Researcher: What surface of the target, riboflavin synthase from the Bacteroidota/Chlorobiota group, does this minibinder cover?

Modeller: Its C-terminal helix and the neighbouring loops and strands. All structures and binding outcomes here are computational estimates, and none has been measured.

Researcher: The target sequence is MFTGIIEATGKVEKLEKQGTNVVFTFSGPFTQELKVDQSLAHNGCCLTVESIDGDLYTVTAINETLEKTNLGELKVGSVVNLERCMKMEGRLDGHIVQGHVDKTGSIVAIENINGSYYLTFTYEEDGSFTTVPQGSITVNGISLTVADSKENQFSVAIIPYTWEHTNMNTLKVGDRVNLEFDIIGKYVAKLMKR

The 85-residue binder starts as SKKEERIAQMRLSAYQLGALYLKLLSEEDQREAGKEISKEIEKYIEEFEKMNIDDDDFFEEASAILIKIQKAIQKIVKRYRRRNQ

The two are predicted to dock like this:
Amino acid sequence: MFTGIIEATGKVEKLEKQGTNVVFTFSGPFTQELKVDQSLAHNGCCLTVESIDGDLYTVTAINETLEKTNLGELKVGSVVNLERCMKMEGRLDGHIVQGHVDKTGSIVAIENINGSYYLTFTYEEDGSFTTVPQGSITVNGISLTVADSKENQFSVAIIPYTWEHTNMNTLKVGDRVNLEFDIIGKYVAKLMKR
Amino acid sequence: SKKEERIAQMRLSAYQLGALYLKLLSEEDQREAGKEISKEIEKYIEEFEKMNIDDDDFFEEASAILIKIQKAIQKIVKRYRRRNQ
């Protein structure tokens, strides 16, 4: 499990197709602290470390992951948000993030207001997920508070620290992001259907 | 009634949330923390049951209560994790 507090960004150094799968080689600032078989979130998508060589490590994304997440759009030079799994003795900052992307959404607005950034996202409504005002949502692995919530749309406010230390500053209107809805949003969606 | 069914689902959802957060604690701490979490859940659900909420406002008010419950659970769990550091 994860917290949605991004530790660092990683960069795609190589991609290799293996049938319908893709093997990614990433670089990152804590690669030498990783272990083979360790779980590591990439834009909120949990993948298993398969090999480590210096500052480089590899993971494999299966076809379902590539289709369901923005990992299928990654190219050499792409920047991803990284988070290691929670330790039993670690701090719980943010909220509980499972590291399983529910769906992707798209950025429809980015506004800079006095050094804070307001981002608005859309996603396809399917009745299984919703955002709730003042609730949590995970965007590219980042735990954020929902500022405004509408049918198939939500906004978040992002402080300068988060903007500067995550891949949020690489995004533009139209870009696809990974979404993991908070458990509250899944429960509220069930209530709305009944 | 429809309201009673919705509140029962809210209660179930709140307890499922509590159980998920309890997994972040040792088995030794889960029993004591679970009692605190249950007390907070029932406090907020009881307050919600007493509210006369129109059907049009139900989901917004239910969402607000579930968020308060989540924050209360999170505060309890954070306290227990600090005891183990």
């Amino acid at each position: 499990m994860f917290t949605g507090i991004i530790e660092a960004t990683g960069k795609v150094e190589k991609l290799e197709k293996q049938g319908t799968n893709v093997v990614f080689t990433f670089s990152g600032p804590f690669t030498q602290e990783l272990k083979v078989d360790q779980s590591l979130a990439h834009n909120g998508c949990c993948l298993t470390v398969e090999s480590i060589d210096g500052d480089l490590y590899t993971v494999t994304a299966i076809n379902e992951t590539l289709e369901k997440t923005n990992l299928g759009e990654l190219k050499v030079g792409s920047v991803v948000n990284l988070e290691r799994c929670m330790k039993m003795e670690g701090r719980l900052d943010g909220h509980i993030v499972q590291g399983h992307v529910d769906k992707t959404g798209s950025i429809v607005a980015i506004e800079n207001i006095n050094g804070s950034y307001y981002l608005t996202f859309t996603y396809e409504e399917d009745g299984s997920f919703t955002t709730v005002p003042q609730g949590s949502i995970t965007v590219n692995g980042i735990s954020l508070t929902v500022a405004d919530s509408k049918e198939n749309q939500f906004s978040v406010a992002i402080i300068p620290y988060t903007w500067e230390h995550t891949n949020m500053n690489t995004l533009k209107v139209g870009d696809r992001v990974n979404l993991e809805f908070d458990i509250i949003g899944k429960y509220v969606a069930k209530l709305m259907k009944r | 009634s429809k309201k009673e069914e919705r509140i029962a689902q809210m209660r179930l959802s709140a307890y499922q949330l509590g159980a998920l957060y309890l997994k972040l604690l040792s088995e030794e701490d889960q029993r004591e923390a679970g009692k605190e979490i249950s007390k907070e859940i029932e406090k907020y659900i009881e307050e919600f049951e007493k509210m006369n909420i129109d059907d049009d406002d139900f989901f917004e008010e239910a969402s607000a209560i579930l968020i308060k419950i989540q924050k209360a659970i999170q505060k309890i769990v954070k306290r227990y994790r600090r005891r183990n550091q």

Each candidate mutates the best design so far, the parent. What does F58Y, in the binder's helix 3, do?

Modeller: The start has no reliable pose, so Phe58's contacts are unknown. The mutation is predicted to strengthen binding and is kept. Tyr58 lies against target Leu191 and Met192 and hydrogen-bonds to the Leu191 backbone. Its added hydroxyl probably helps anchor the binder.

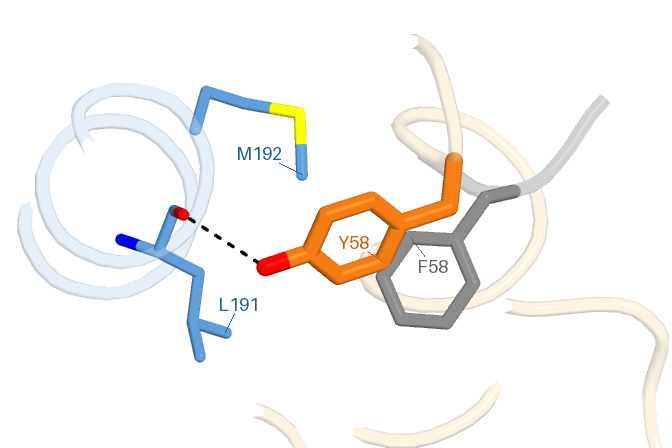
F58Y beside target Leu191 and Met192, with the old side chain gray, the new one orange and target residues blue. In every panel, a dashed line is a polar contact in that particular model; the text follows the consensus of the predictions, so the two can differ.

Researcher: What about L66E/R81K/R82H, in the same helix?

Modeller: Leu66 rests on target Ile184, Tyr187 and Val188, Arg81 hydrogen-bonds to the backbone of target Lys87 and Gly90, and Arg82 sits near the target's like-charged Arg91. Predicted binding is much weaker, with no dependable pose. Burying glutamate among hydrophobic residues is a plausible cause, though the three effects can't be separated.

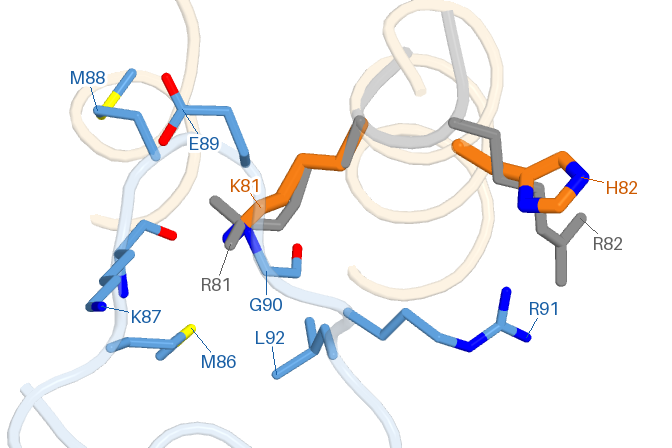
R81K/R82H overlaid on the parent's pose, beside target Met86 through Leu92.

Researcher: And Q9E/Q16I, in helix 1?

Modeller: Gln9 touches target Leu191, and Gln16 touches target Tyr187. Predicted binding is reduced, and the pose becomes uncertain. A charge beside leucine or a branched side chain beside tyrosine could be responsible.

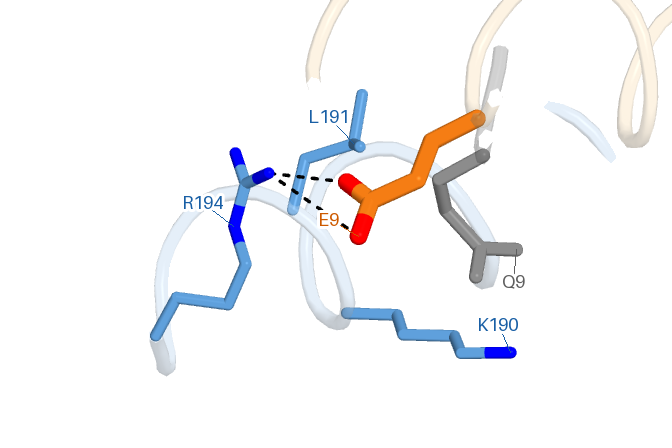
Q9E near target Lys190, Leu191 and Arg194.

Researcher: How does S63R/K78H fare?

Modeller: In helix 3, Ser63 grazes target Val132 and Val188, while Lys78 leans on target Leu92. The modelled interaction gets far weaker and has no settled pose. Arginine may be too large and charged to sit by those valines, but His78 could also contribute.

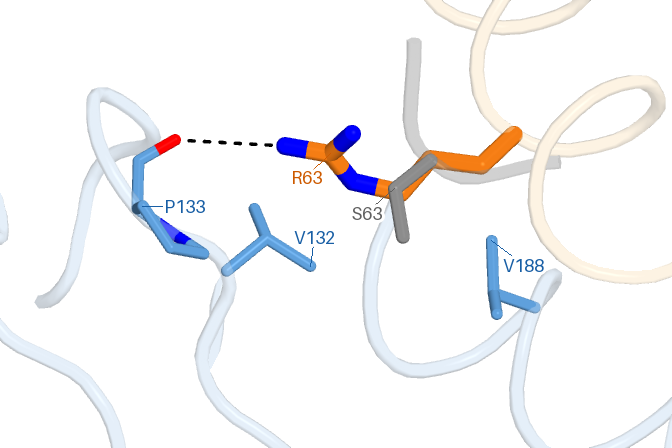
S63R near target Val132, Pro133 and Val188.

Researcher: What happens with A62V/K78E?

Modeller: Ala62, also in helix 3, only just reaches target Val188, Leu191 and Met192, and Lys78 still lies on Leu92. Predicted binding is improved, so this becomes the parent. Val62 packs against Leu191, Glu78 only brushes Leu92, and binder Gln74 now meets that leucine. Valine may fill spare hydrophobic space, although neither mutation appears alone.

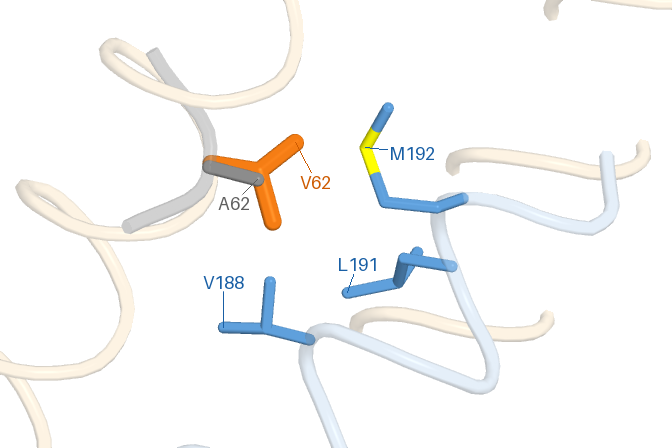
A62V beside target Val188, Leu191 and Met192.

Researcher: Then L24W/E78M?

Modeller: Leu24, in helix 1, nestles against target Met1, Met86 and Ile96, while Glu78 has its light contact with Leu92. The pair is predicted to weaken binding sharply, leaving no trustworthy pose. Tryptophan may overfill the leucine's space, though Met78 can't be cleared.

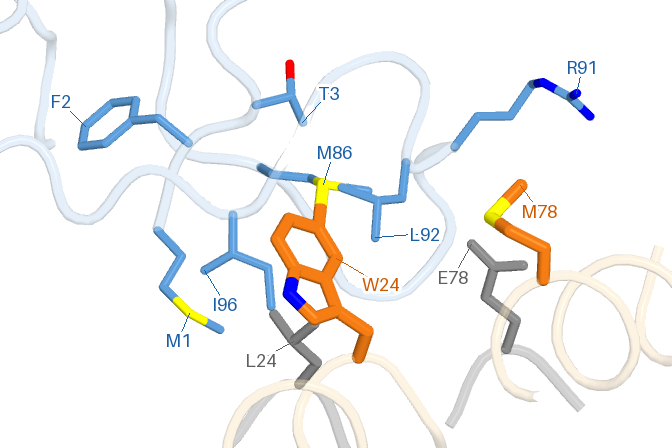
L24W/E78M near target Met1, Met86, Leu92 and Ile96.

Researcher: What does S13L do in helix 1?

Modeller: Ser13 sits against target Tyr187. Predicted binding is weaker with leucine. It keeps that contact, and binder Leu17, Tyr21 and Ile67 gain others, but Gln9, Met10 and Gln16 lose their packing on target Lys190, Leu191 and Tyr187, respectively. The extra bulk may shift helix 1.

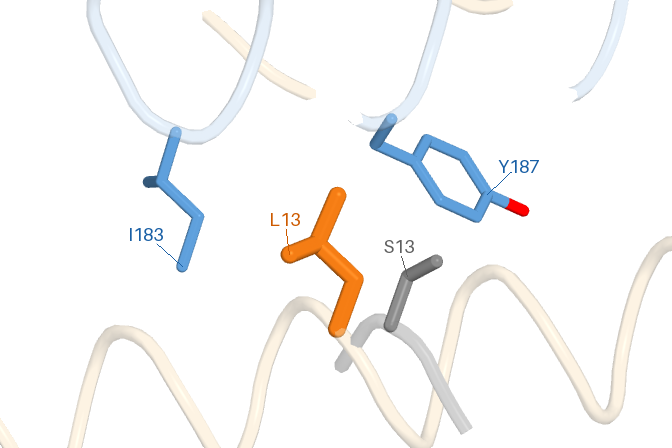
S13L beside target Ile183 and Tyr187.

Researcher: And D54E?

Modeller: Asp54 lies in a binder loop without lasting target contact. Predicted binding is essentially unchanged, and the parent stays. Glu54 makes no steady contact either, so its added length probably matters little.

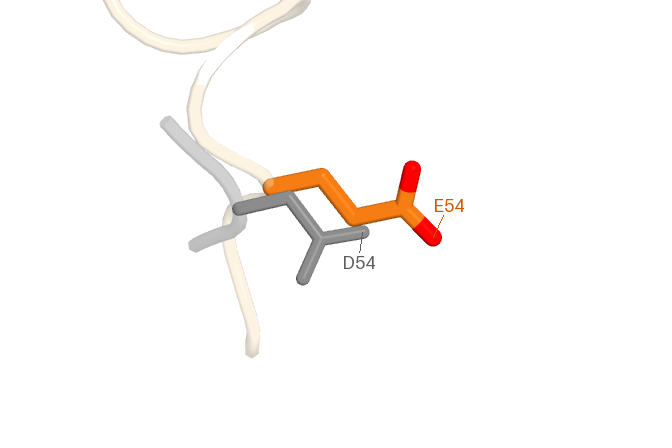
D54E, with no target residue close enough to draw.

Researcher: What about R81V?

Modeller: Arg81 hydrogen-bonds to the backbone of target Lys87, Met88 and Gly90. The modelled interaction gets weaker. Val81 touches target Glu89, and binder Gln9 picks up target Arg194, but those hydrogen bonds are gone. This loop seems to favor a long side chain that can donate them.

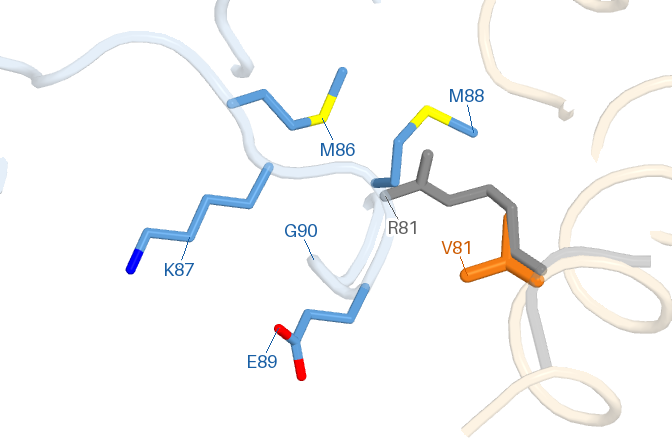
R81V beside target Met86 through Gly90.

Researcher: How about S13F/L20F/E78F?

Modeller: Ser13 touches target Tyr187, Leu20 in helix 1 contacts target Ile96 and Ile183, and Glu78 skims Leu92. Predicted binding is reduced. Phe13 spreads across target Tyr187, Lys190 and Leu191, Phe20 keeps only Ile183, and Phe78 meets Leu92 and Ile96. Meanwhile binder Tyr58 loses its hydrogen bond, and Gln9 and Met10 lose packing. Together the rings may displace existing anchors.

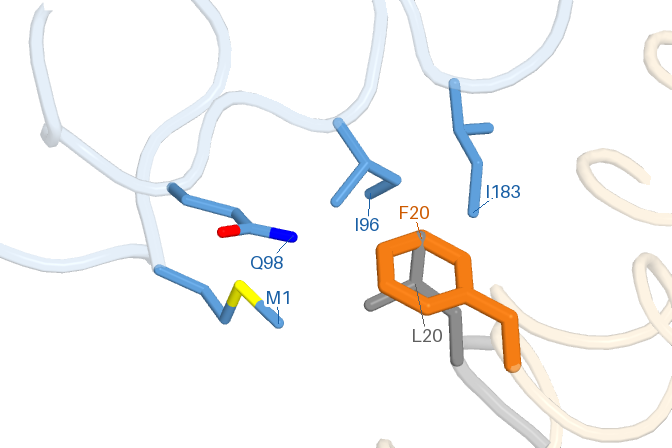
L20F near target Met1, Ile96, Gln98 and Ile183.

Researcher: And M10L/Q74V?

Modeller: Met10, in helix 1, rests on target Leu191, and Gln74, in helix 3, on target Leu92. These mutations are predicted to weaken binding. Leu10 hardly reaches its partner, Val74 has no stable contact, and binder Tyr58's hydrogen bond disappears. Both replacements may be too short.

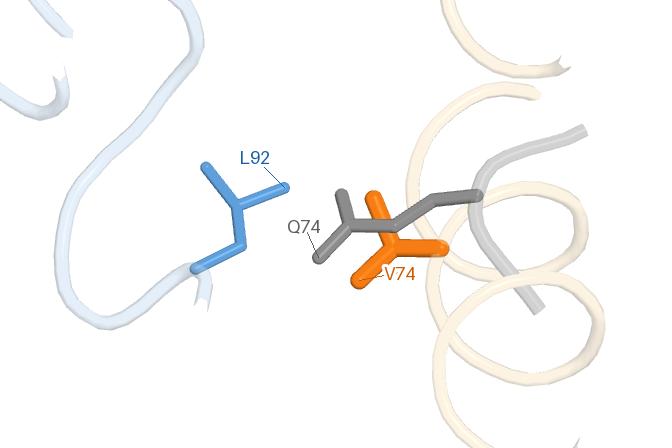
Q74V near target Leu92.

Researcher: What does I67L change?

Modeller: Ile67, in helix 3, lightly touches target Val132 and Ile184. Predicted binding is stronger, and the mutation carries forward. Leu67 packs against target Val132 and Gly135. Binder Tyr21 and Glu78 now pack against target Leu92, with Glu78 also hydrogen-bonding to its backbone. Leucine branches farther from the main chain, which may give a better fit at the same size.

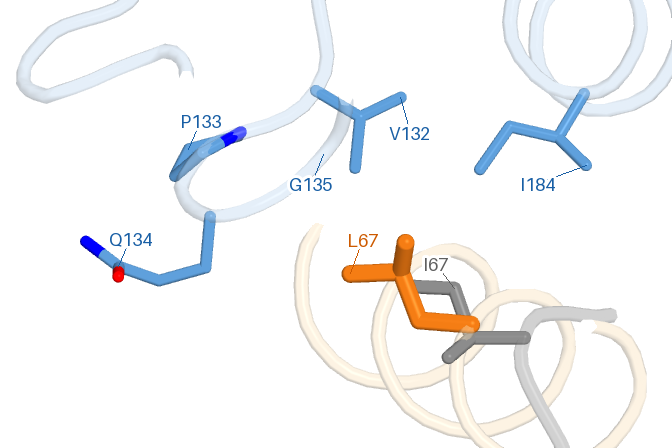
I67L beside target Val132 through Gly135 and Ile184.

Researcher: How does S13L behave in this parent?

Modeller: Ser13 still meets target Tyr187. The modelled interaction again gets weaker. Leu13 contacts Tyr187 and Leu191, and binder Phe59 and Ser63 reach target Val132, but Met10 and Val62 come off Leu191 and Gln16 off Tyr187. Leucine seems to gain contact at its neighbours' expense.

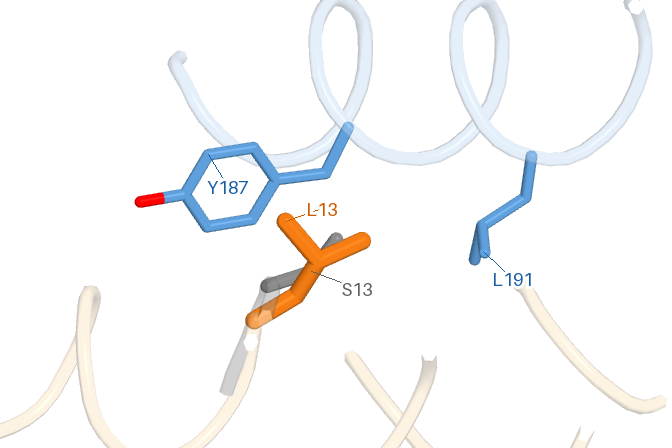
S13L beside target Tyr187 and Leu191.

Researcher: What about R6K/M10F/L66F?

Modeller: Arg6, in helix 1, grazes target Leu191 and Arg194. Met10 lies on Leu191, and Leu66 on target Tyr187, Val188 and Leu191. The combination is predicted to strengthen binding and becomes the parent. Lys6 packs on Leu191 and hydrogen-bonds to the backbone of target Leu191 and Lys193. Phe10 keeps Leu191, and Phe66 extends the old contacts to Ile184, while binder Glu78 loses its packing on Leu92. Fuller hydrophobic coverage and the new hydrogen bonds may both help, but no single mutation can take the credit.

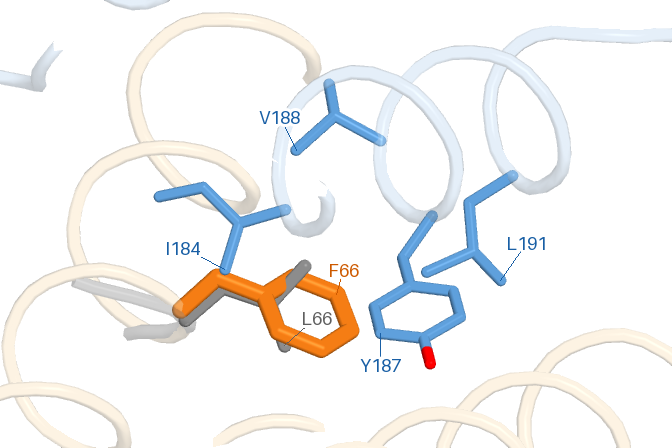
L66F against target Ile184, Tyr187, Val188 and Leu191.

Researcher: And S13L/Q70R?

Modeller: Ser13 remains on target Tyr187, while Gln70, in helix 3, hydrogen-bonds to target Asp182 and touches Ile184. Predicted binding is about the same, so the parent stays. Arg70 forms a salt bridge with Asp182 and keeps Ile184. Leu13 reaches target Tyr187, Lys190 and Leu191, while binder Gln16, Leu17 and Tyr21 lose contacts and others gain them. The salt bridge might offset a cost from leucine, but Q70R never appears alone.

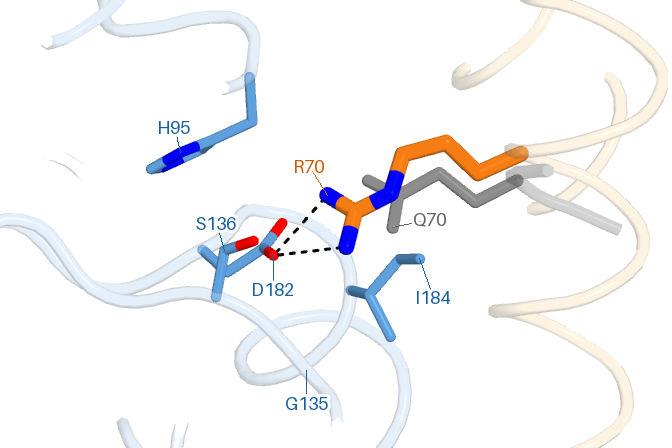
Q70R near target His95, Asp182 and Ile184.

Researcher: Which design is best overall?

Modeller: The one carrying R6K/M10F/F58Y/A62V/L66F/I67L/K78E. Its predicted binding is far stronger than the start's, and its modelled interface is confident. Its sequence is SKKEEKIAQFRLSAYQLGALYLKLLSEEDQREAGKEISKEIEKYIEEFEKMNIDDDDYFEEVSAIFLKIQKAIQKIVERYRRRNQ

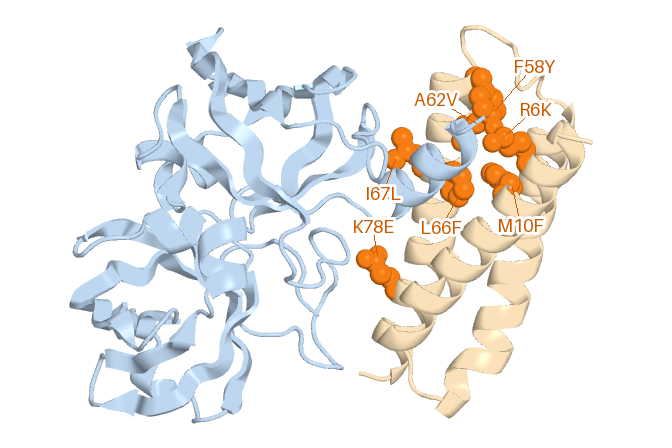
The final complex, with the target pale blue, the binder pale orange and side chains that differ from the start as orange spheres.

Researcher: So what does this target want from a binder?

Modeller: The predictions favor hydrophobic coverage of target Ile184, Tyr187, Val188, Leu191 and Met192, here from binder Phe10, Leu17, Phe59, Val62 and Phe66. Leu67 suits the adjoining patch at target Val132, while binder Leu20, Tyr21 and Leu24 cover the area around target Ile96.

Around that core they favor hydrogen-bond donors: binder Tyr58 and Lys6 for the backbone near target Leu191, Arg81 for the loop from Lys87 to Gly90, and Gln70, or perhaps arginine, for Asp182. The clearest support is for Tyr58, Leu67 and Arg81, whose positions are each changed alone.

They favor keeping binder position 13 small and disfavor valine at 81. More tentatively, since these mutations come in groups, they argue against charge at 63 or 66, large rings at 20 or 24, and shorter side chains at 10 or 74.